Q: The target is the DUF5675 domain-containing protein from Saccharicrinis fermentans.

Target sequence: MRRVNNCVIEIVRKWTYWSGENSSSATISTFSVSNSNISGYITEPYGPDTTQKNKDKRIPIGEYKLTWHVSNKFSKDKYVNSTNSYISSLDDPCLNYGFPKLYNESVAKSRGILIHIGVRGEHSEGCLLPGKEKLTSNIGGKQTIIGVKESPEQFYTLIAFLEEVGIQNVKLIIKEDYEQQ

Starting binder: MLTEEQKERLRKKLPELREEFKKFIARIEEAILGKLSRKTYLFIARMFANRKGSQRGLSPEEKQFVYEQLTK

This is the structural model for those sequences.
Amino acid sequence: MRRVNNCVIEIVRKWTYWSGENSSSATISTFSVSNSNISGYITEPYGPDTTQKNKDKRIPIGEYKLTWHVSNKFSKDKYVNSTNSYISSLDDPCLNYGFPKLYNESVAKSRGILIHIGVRGEHSEGCLLPGKEKLTSNIGGKQTIIGVKESPEQFYTLIAFLEEVGIQNVKLIIKEDYEQQ
Amino acid sequence: MLTEEQKERLRKKLPELREEFKKFIARIEEAILGKLSRKTYLFIARMFANRKGSQRGLSPEEKQFVYEQLTK
Repeated sequence: MRRVNNCVIEIVRKWTYWSGENSSSATISTFSVSNSNISGYITEPYGPDTTQKNKDKRIPIGEYKLTWHVSNKFSKDKYVNSTNSYISSLDDPCLNYGFPKLYNESVAKSRGILIHIGVRGEHSEGCLLPGKEKLTSNIGGKQTIIGVKESPEQFYTLIAFLEEVGIQNVKLIIKEDYEQQ
Repeated sequence: MLTEEQKERLRKKLPELREEFKKFIARIEEAILGKLSRKTYLFIARMFANRKGSQRGLSPEEKQFVYEQLTK
């Protein structure tokens, strides 16, 4: 096993996309992972930031810890409509299936903020949706970043990373550095 | 239960699936800068078989067969 203390997932919020309503709007970030070649993009809700449970809003900027979320009650309702077989395999007790869950002093574990597979803002209820590439759409004659692509493979890569380095050795930092789009 | 005909059809696809899987593992190991443990390798193999199976309309039994063939 590789030595991995002090690994950081750095997320920089870069773009917002307003669809006409908050629930399908989004924030799109870049991210990178120290001590690795992992980088890409993350979709989050549009905002504003909140620490309140069940608001389907973005978590505040700052530093977070990670833990494995192993409760079955979240496994099936949080995925983008992927195949039932993927959801079924996440319930297999012989697999290390779980979702990384973010928490800190302001955002309790009970808020259920996960990293999981998804594409656009309506797929997130505060959770982080990783991808390898930006998803863009032509909106009003302008190419607009609206989400991420290749979310499953990026998720599996992150899971593999967290398993190999030990999730408790990883900090996650959310920053902002917005560009107009 | 899989018939021998179903198994033979899946076996004909295995060389392609093994190559895709090897490439997927290589991409992950390159990204994490390390080799996967056996535990993590088996998890990735399960996810690969399930996802590829769903893309091809495979049953749960067919997905399990693919997983077993990839992890032998």

A: All structures and binding outcomes here come from computed predictions, not measurements.

Q: Trial 1 makes the binder swaps E30->Q, K39->Y and R51->N. What happens?

A: Predicted affinity is about unchanged, so the starting design remains the current lead. Q30 keeps the hydrogen bond to target N37, which runs through the backbone and needs no charge. As the binder shifts, Y39 grazes target P93 instead of N96 and E163, and N51 gives up target P152 for a light touch on Y156.

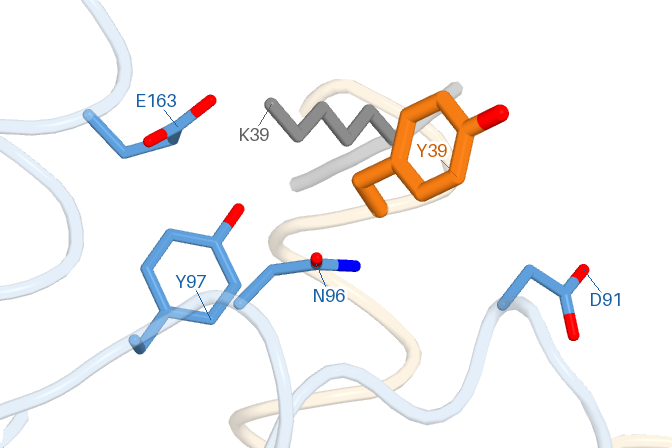
Binder K39->Y near target Y97 and E163, with the old side chain gray, the new one orange and target residues blue. Here and below, any dashes link polar atoms that lie close in one sampled model; the text goes by what most predictions agree on, which may be fewer bonds.

Q: Trial 2 tries L36->H, M47->I and S54->N.

A: The modelled interaction gets much weaker. In the binder's loop, H36 still brushes target E164 but loses A160. On helix 2, I47 keeps target Y156 and N54 stays off the interface, while binder R51 leaves target P152. These modest changes don't explain so large a drop.

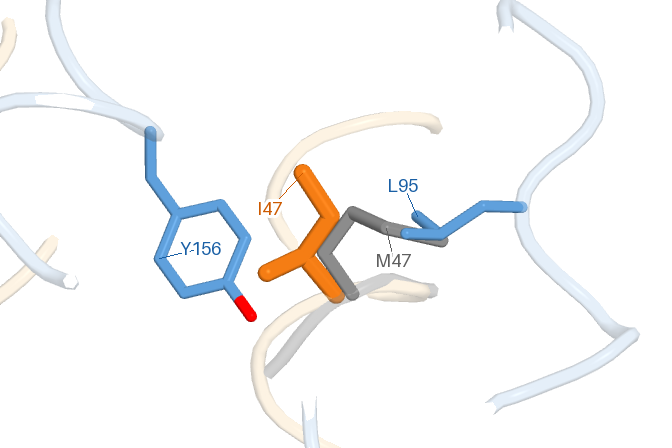
Binder M47->I with target L95 and Y156.

Q: What about E30->L, I32->M and K63->L in trial 3?

A: Predicted affinity is far lower. Binder E30 bonded to target N37 and I32 lay against target F161, whereas K63 had no lasting partner. The variant cannot be placed reliably, so its contacts are unknown.

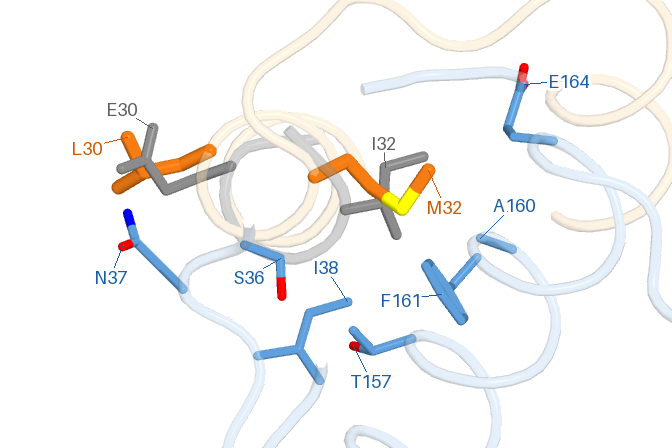
Binder I32->M and E30->L near target N37 and F161.

Q: Trial 4 changes only I44->M.

A: The swap is predicted to be advantageous, and this becomes the current lead. I44, on binder helix 2, only skimmed target Y156 and A160, while M44 rests against both. The longer, flexible side chain probably fills hydrophobic space that branched isoleucine could not reach.

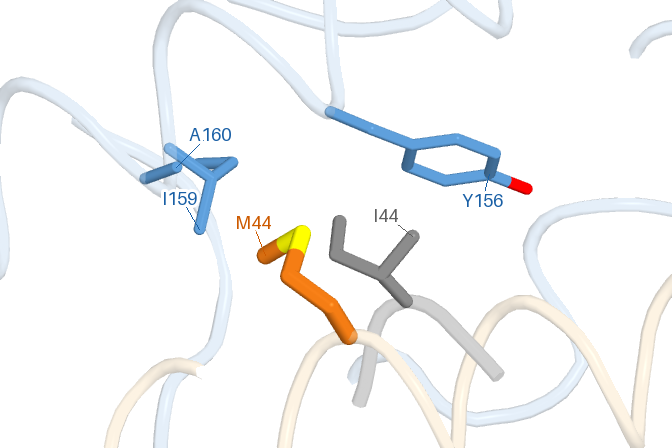
Binder M44 replacing isoleucine beside target Y156, I159 and A160.

Q: How do K35->M, L36->E and R51->E fare in trial 5?

A: They rank far lower, with no trustworthy placement. Binder K35 and L36 sat beside target E164, and R51 against target P152. Adding negative charge near an acidic stretch of the target may cause repulsion, though no swap is isolated.

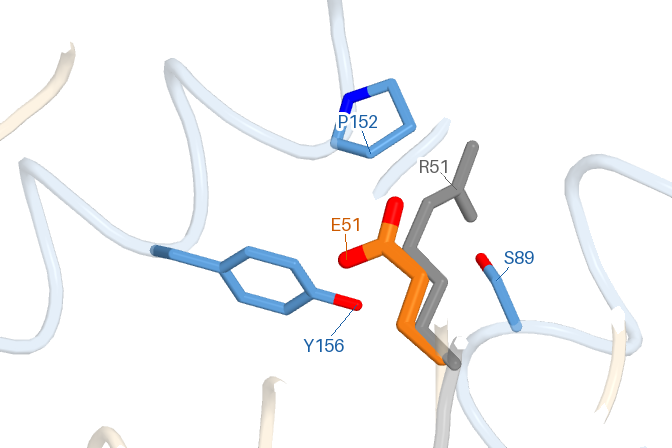
Binder R51->E near target P152 and Y156.

Q: Trial 6 combines F43->I, R46->K and M47->F on helix 2.

A: The modelled interaction gets stronger, making this the current lead. I43 keeps target Y97 and exchanges I159 for L95 and E163. K46 lies along target L95, where arginine had grazed D92. F47 keeps target Y156 and trades D92 for I87 and I159. The binder resettles, and its R51 leaves target P152. Moving the aromatic ring one helical turn may suit this hydrophobic patch, but the credit is shared.

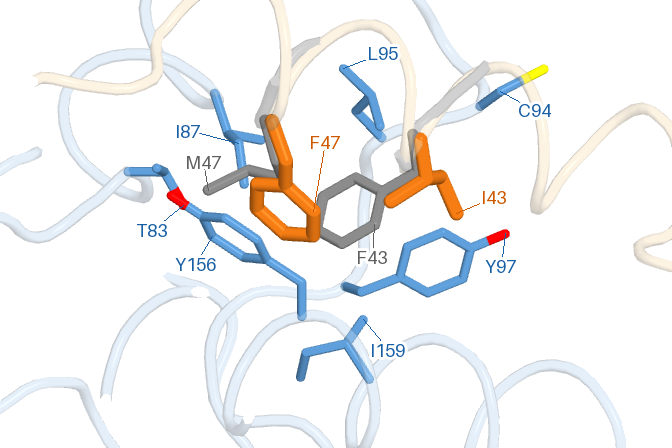
Binder M47->F and F43->I among target I87, L95, Y97, Y156 and I159.

Q: And F47->V alone, in trial 7?

A: It is predicted to be tolerated, and the current lead stands. Valine loses target I87 and I159 but keeps Y156 and meets C94, while a shift brings binder L36 against target E164. The ring therefore seems dispensable.

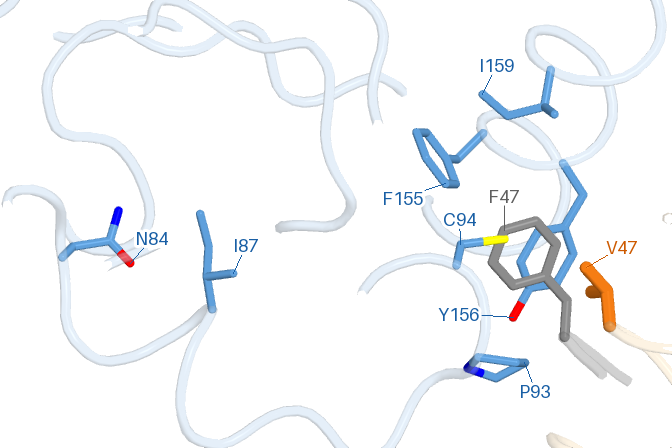
Binder F47->V near target I87, C94, Y156 and I159.

Q: Trial 8 brings I32->L, R51->K and K63->E.

A: Predicted affinity hardly moves, so none is kept. With the binder repositioned, L32 adds target I38, A160 and E164 to isoleucine's contact with F161. K51 brushes target P152 as well as Y156, and previously unpaired position 63 forms a salt bridge with target K76. Extra contacts need not bring a gain.

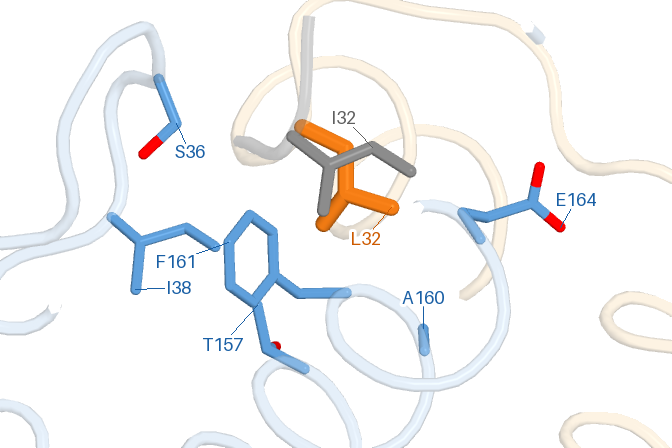
Binder I32->L beside target I38, A160, F161 and E164.

Q: What does I43->V do in trial 9?

A: It ranks about level and is not kept. The shorter valine loses target L95 and E163 but still meets Y97, suggesting that a small hydrophobic side chain suffices here.

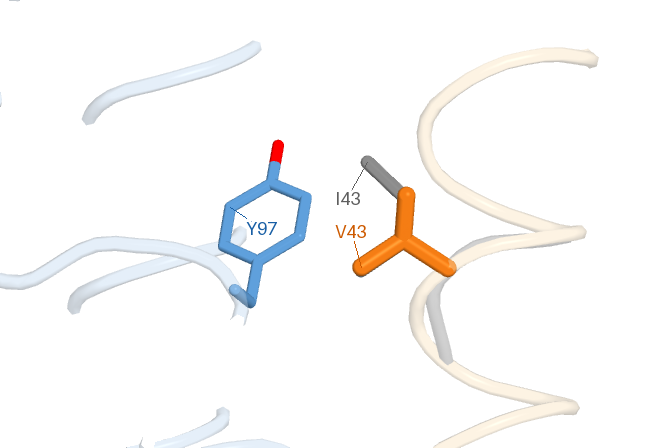
Binder I43->V beside target Y97.

Q: Trial 10 tests F24->Y, F47->L and K52->D.

A: The set is predicted to be severely damaging, and its docking is uncertain. Binder F24 had leaned on target E153 and Y156, and F47 on target I87, Y156 and I159, while K52 had no regular partner. Tyrosine's added hydroxyl might fit poorly, but the cause is unresolved.

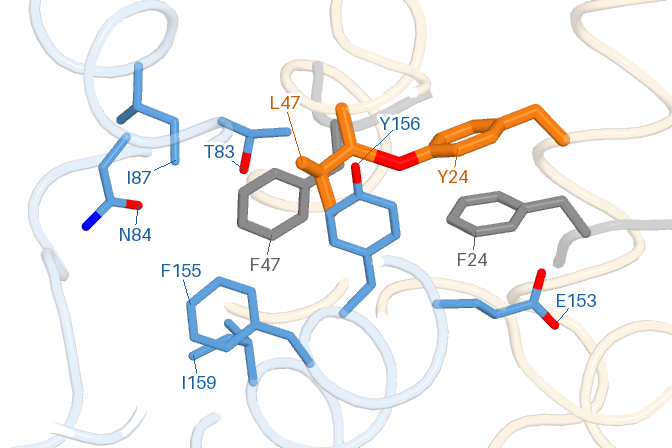
Binder F47->L and F24->Y near target I87, E153, Y156 and I159.

Q: And trial 11, with I32->M, L42->F and F47->T?

A: Predicted affinity is lower. M32 adds target A160 and E164 to F161, F42 stays clear, and T47 retains only target Y156. As the binder moves, its A31 gains a backbone bond to target I38, but its F24 loses target E153 and its M44 loses target I159. Since similarly sized valine was tolerated at 47, threonine's polarity may contribute.

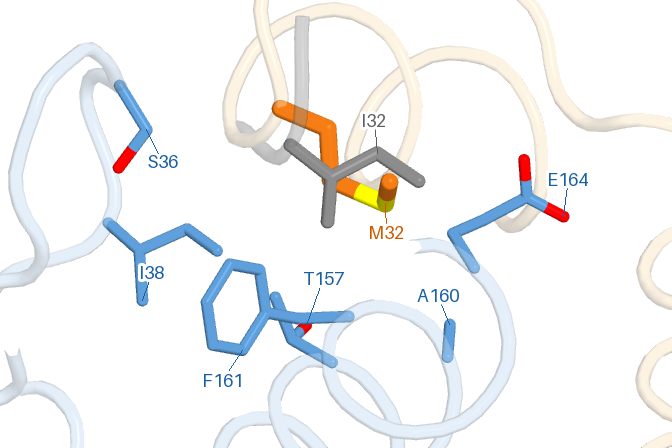
Binder I32->M beside target A160, F161 and E164.

Q: Trial 12 is Q64->R, on helix 3.

A: The modelled interaction is essentially unchanged, as is the current lead. Neither side chain holds a contact with the target, so the added charge probably has little to act on.

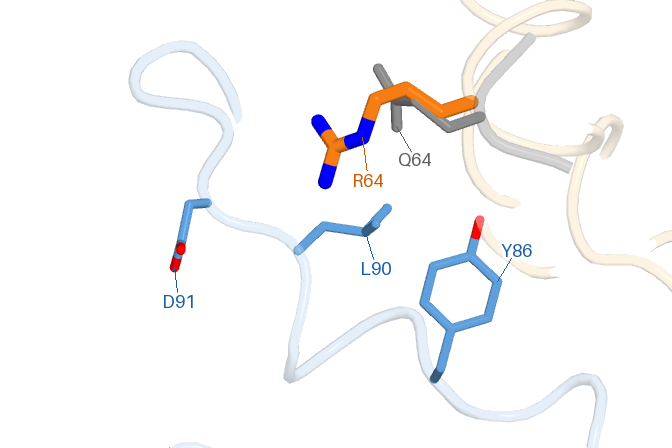
Binder Q64->R with target Y86, L90 and D91.

Q: What follows from I32->F, G34->A and L36->I in trial 13?

A: The design ranks far lower. F32 extends from target F161 to I38, A160 and E164, I36 presses on target E164, and A34 makes no contact. The binder shifts, gaining target L95 and D92 but losing contacts from its F24 to target E153 and its T40 to target E163. Extra bulk, or losing a flexible glycine, may strain the loop.

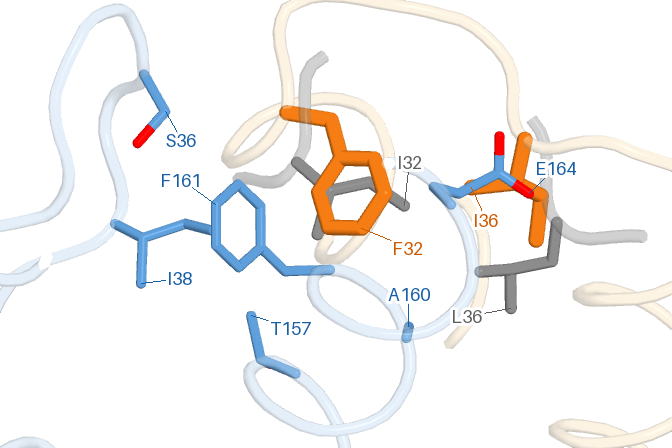
Binder I32->F and L36->I near target I38, F161 and E164.

Q: Trial 14 uses A31->V, L33->F and F47->L.

A: The modelled interaction gets weaker. V31 keeps its backbone bond to target N37 and also leans on N37 and I38. F33 adds target N35 to S36 and N37, while L47 trades target I87 and I159 for Y86. Binder E30 loses its bond to target N37, and binder F24 leaves target E153. Larger side chains against this polar target loop may displace helix 1.

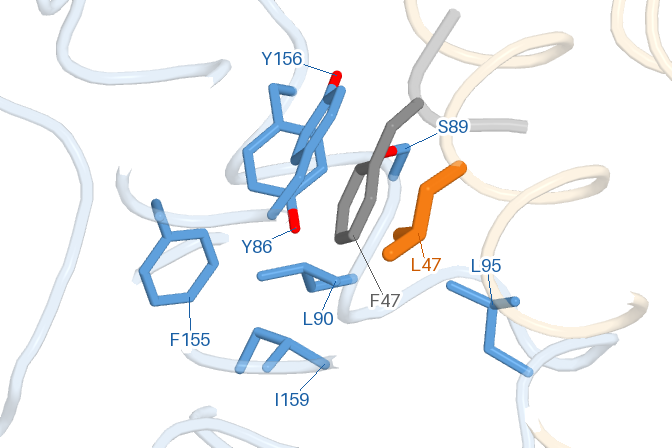
Binder F47->L near target Y86, Y156 and I159.

Q: How about L33->S, R51->H and L58->Y in trial 15?

A: Predicted affinity is higher, and this becomes the current lead. Where leucine lay against target S36 and N37, S33 hydrogen-bonds to N37. H51 nestles against target P152 and Y156, whereas arginine only skimmed Y156. Position 58 remains off the interface. The binder adjusts, and its A31 gains a backbone bond to target I38. A small polar group on the loop and a ring beside proline and tyrosine both plausibly help, though neither is isolated.

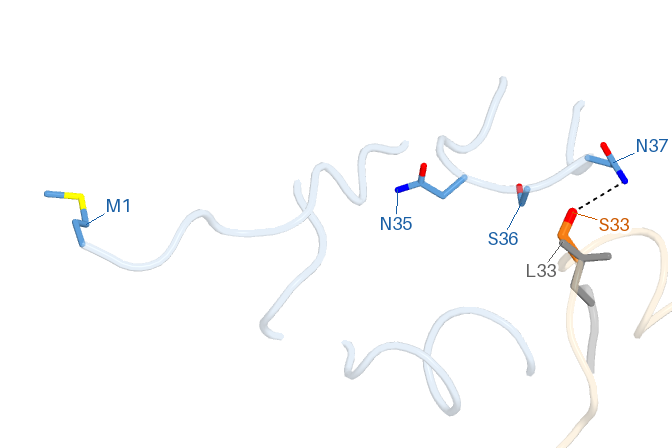
Binder L33->S beside target N35, S36 and N37.

Q: Trial 16 makes E30->R, K35->I and S54->E.

A: Together they are predicted to be highly damaging. The binder shifts, and R30 keeps the backbone bond to target N37 but loses glutamate's additional hydrogen bond there. I35 grazes target E164 as lysine did, without the complementary charge, and position 54 still has no partner. Either loss could contribute.

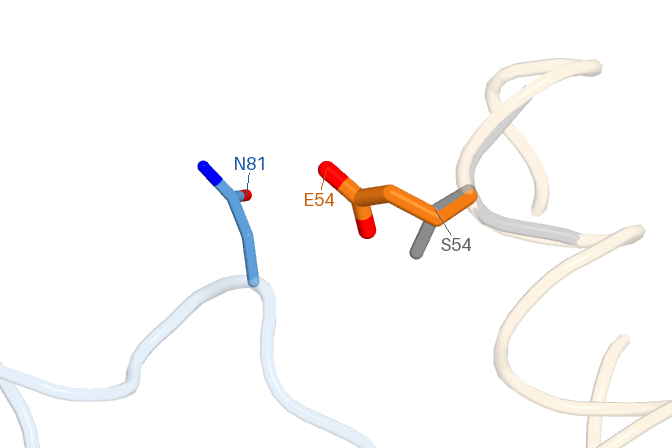
Binder S54->E with target N81.

Q: Which design is best overall?

A: The one from trial 15, which ranks far higher than the start and has a confidently predicted interface. It carries L33->S, F43->I, I44->M, R46->K, M47->F, R51->H and L58->Y.

Final binder: MLTEEQKERLRKKLPELREEFKKFIARIEEAISGKLSRKTYLIMAKFFANHKGSQRGYSPEEKQFVYEQLTK

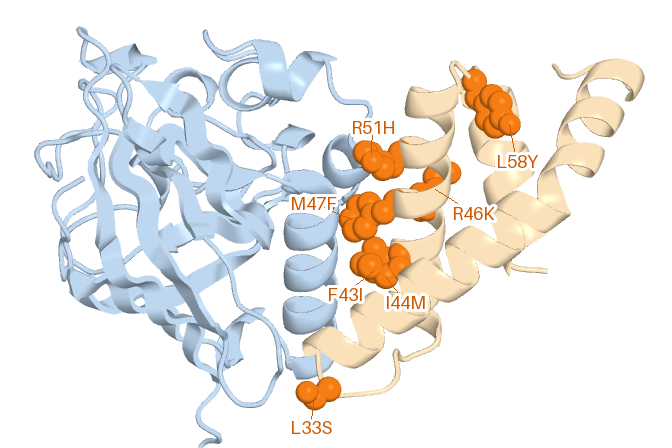
The final complex, with the target pale blue, the binder pale orange and changed side chains as orange spheres.

Q: What does this target want from a binder?

A: The predictions favor hydrophobic cover along the target helix bearing Y156, I159, A160 and F161, supplied by binder F24, I32, M44 and F47. Methionine at 44 is the only isolated gain. Binder positions 43, facing target Y97, and 47 each accept valine, and H51 suits target P152 and Y156.

Around this core, they favor polar partners. Binder E30, A31 and S33 hydrogen-bond to the target loop at N37, and binder S37 and T40 to target E164. Binder R27 and K39 form salt bridges with target E153 and E163.

They disfavor added bulk at binder positions 31 to 34, replacing K35 or L36, and threonine at 47, although these warnings all come from combined swaps.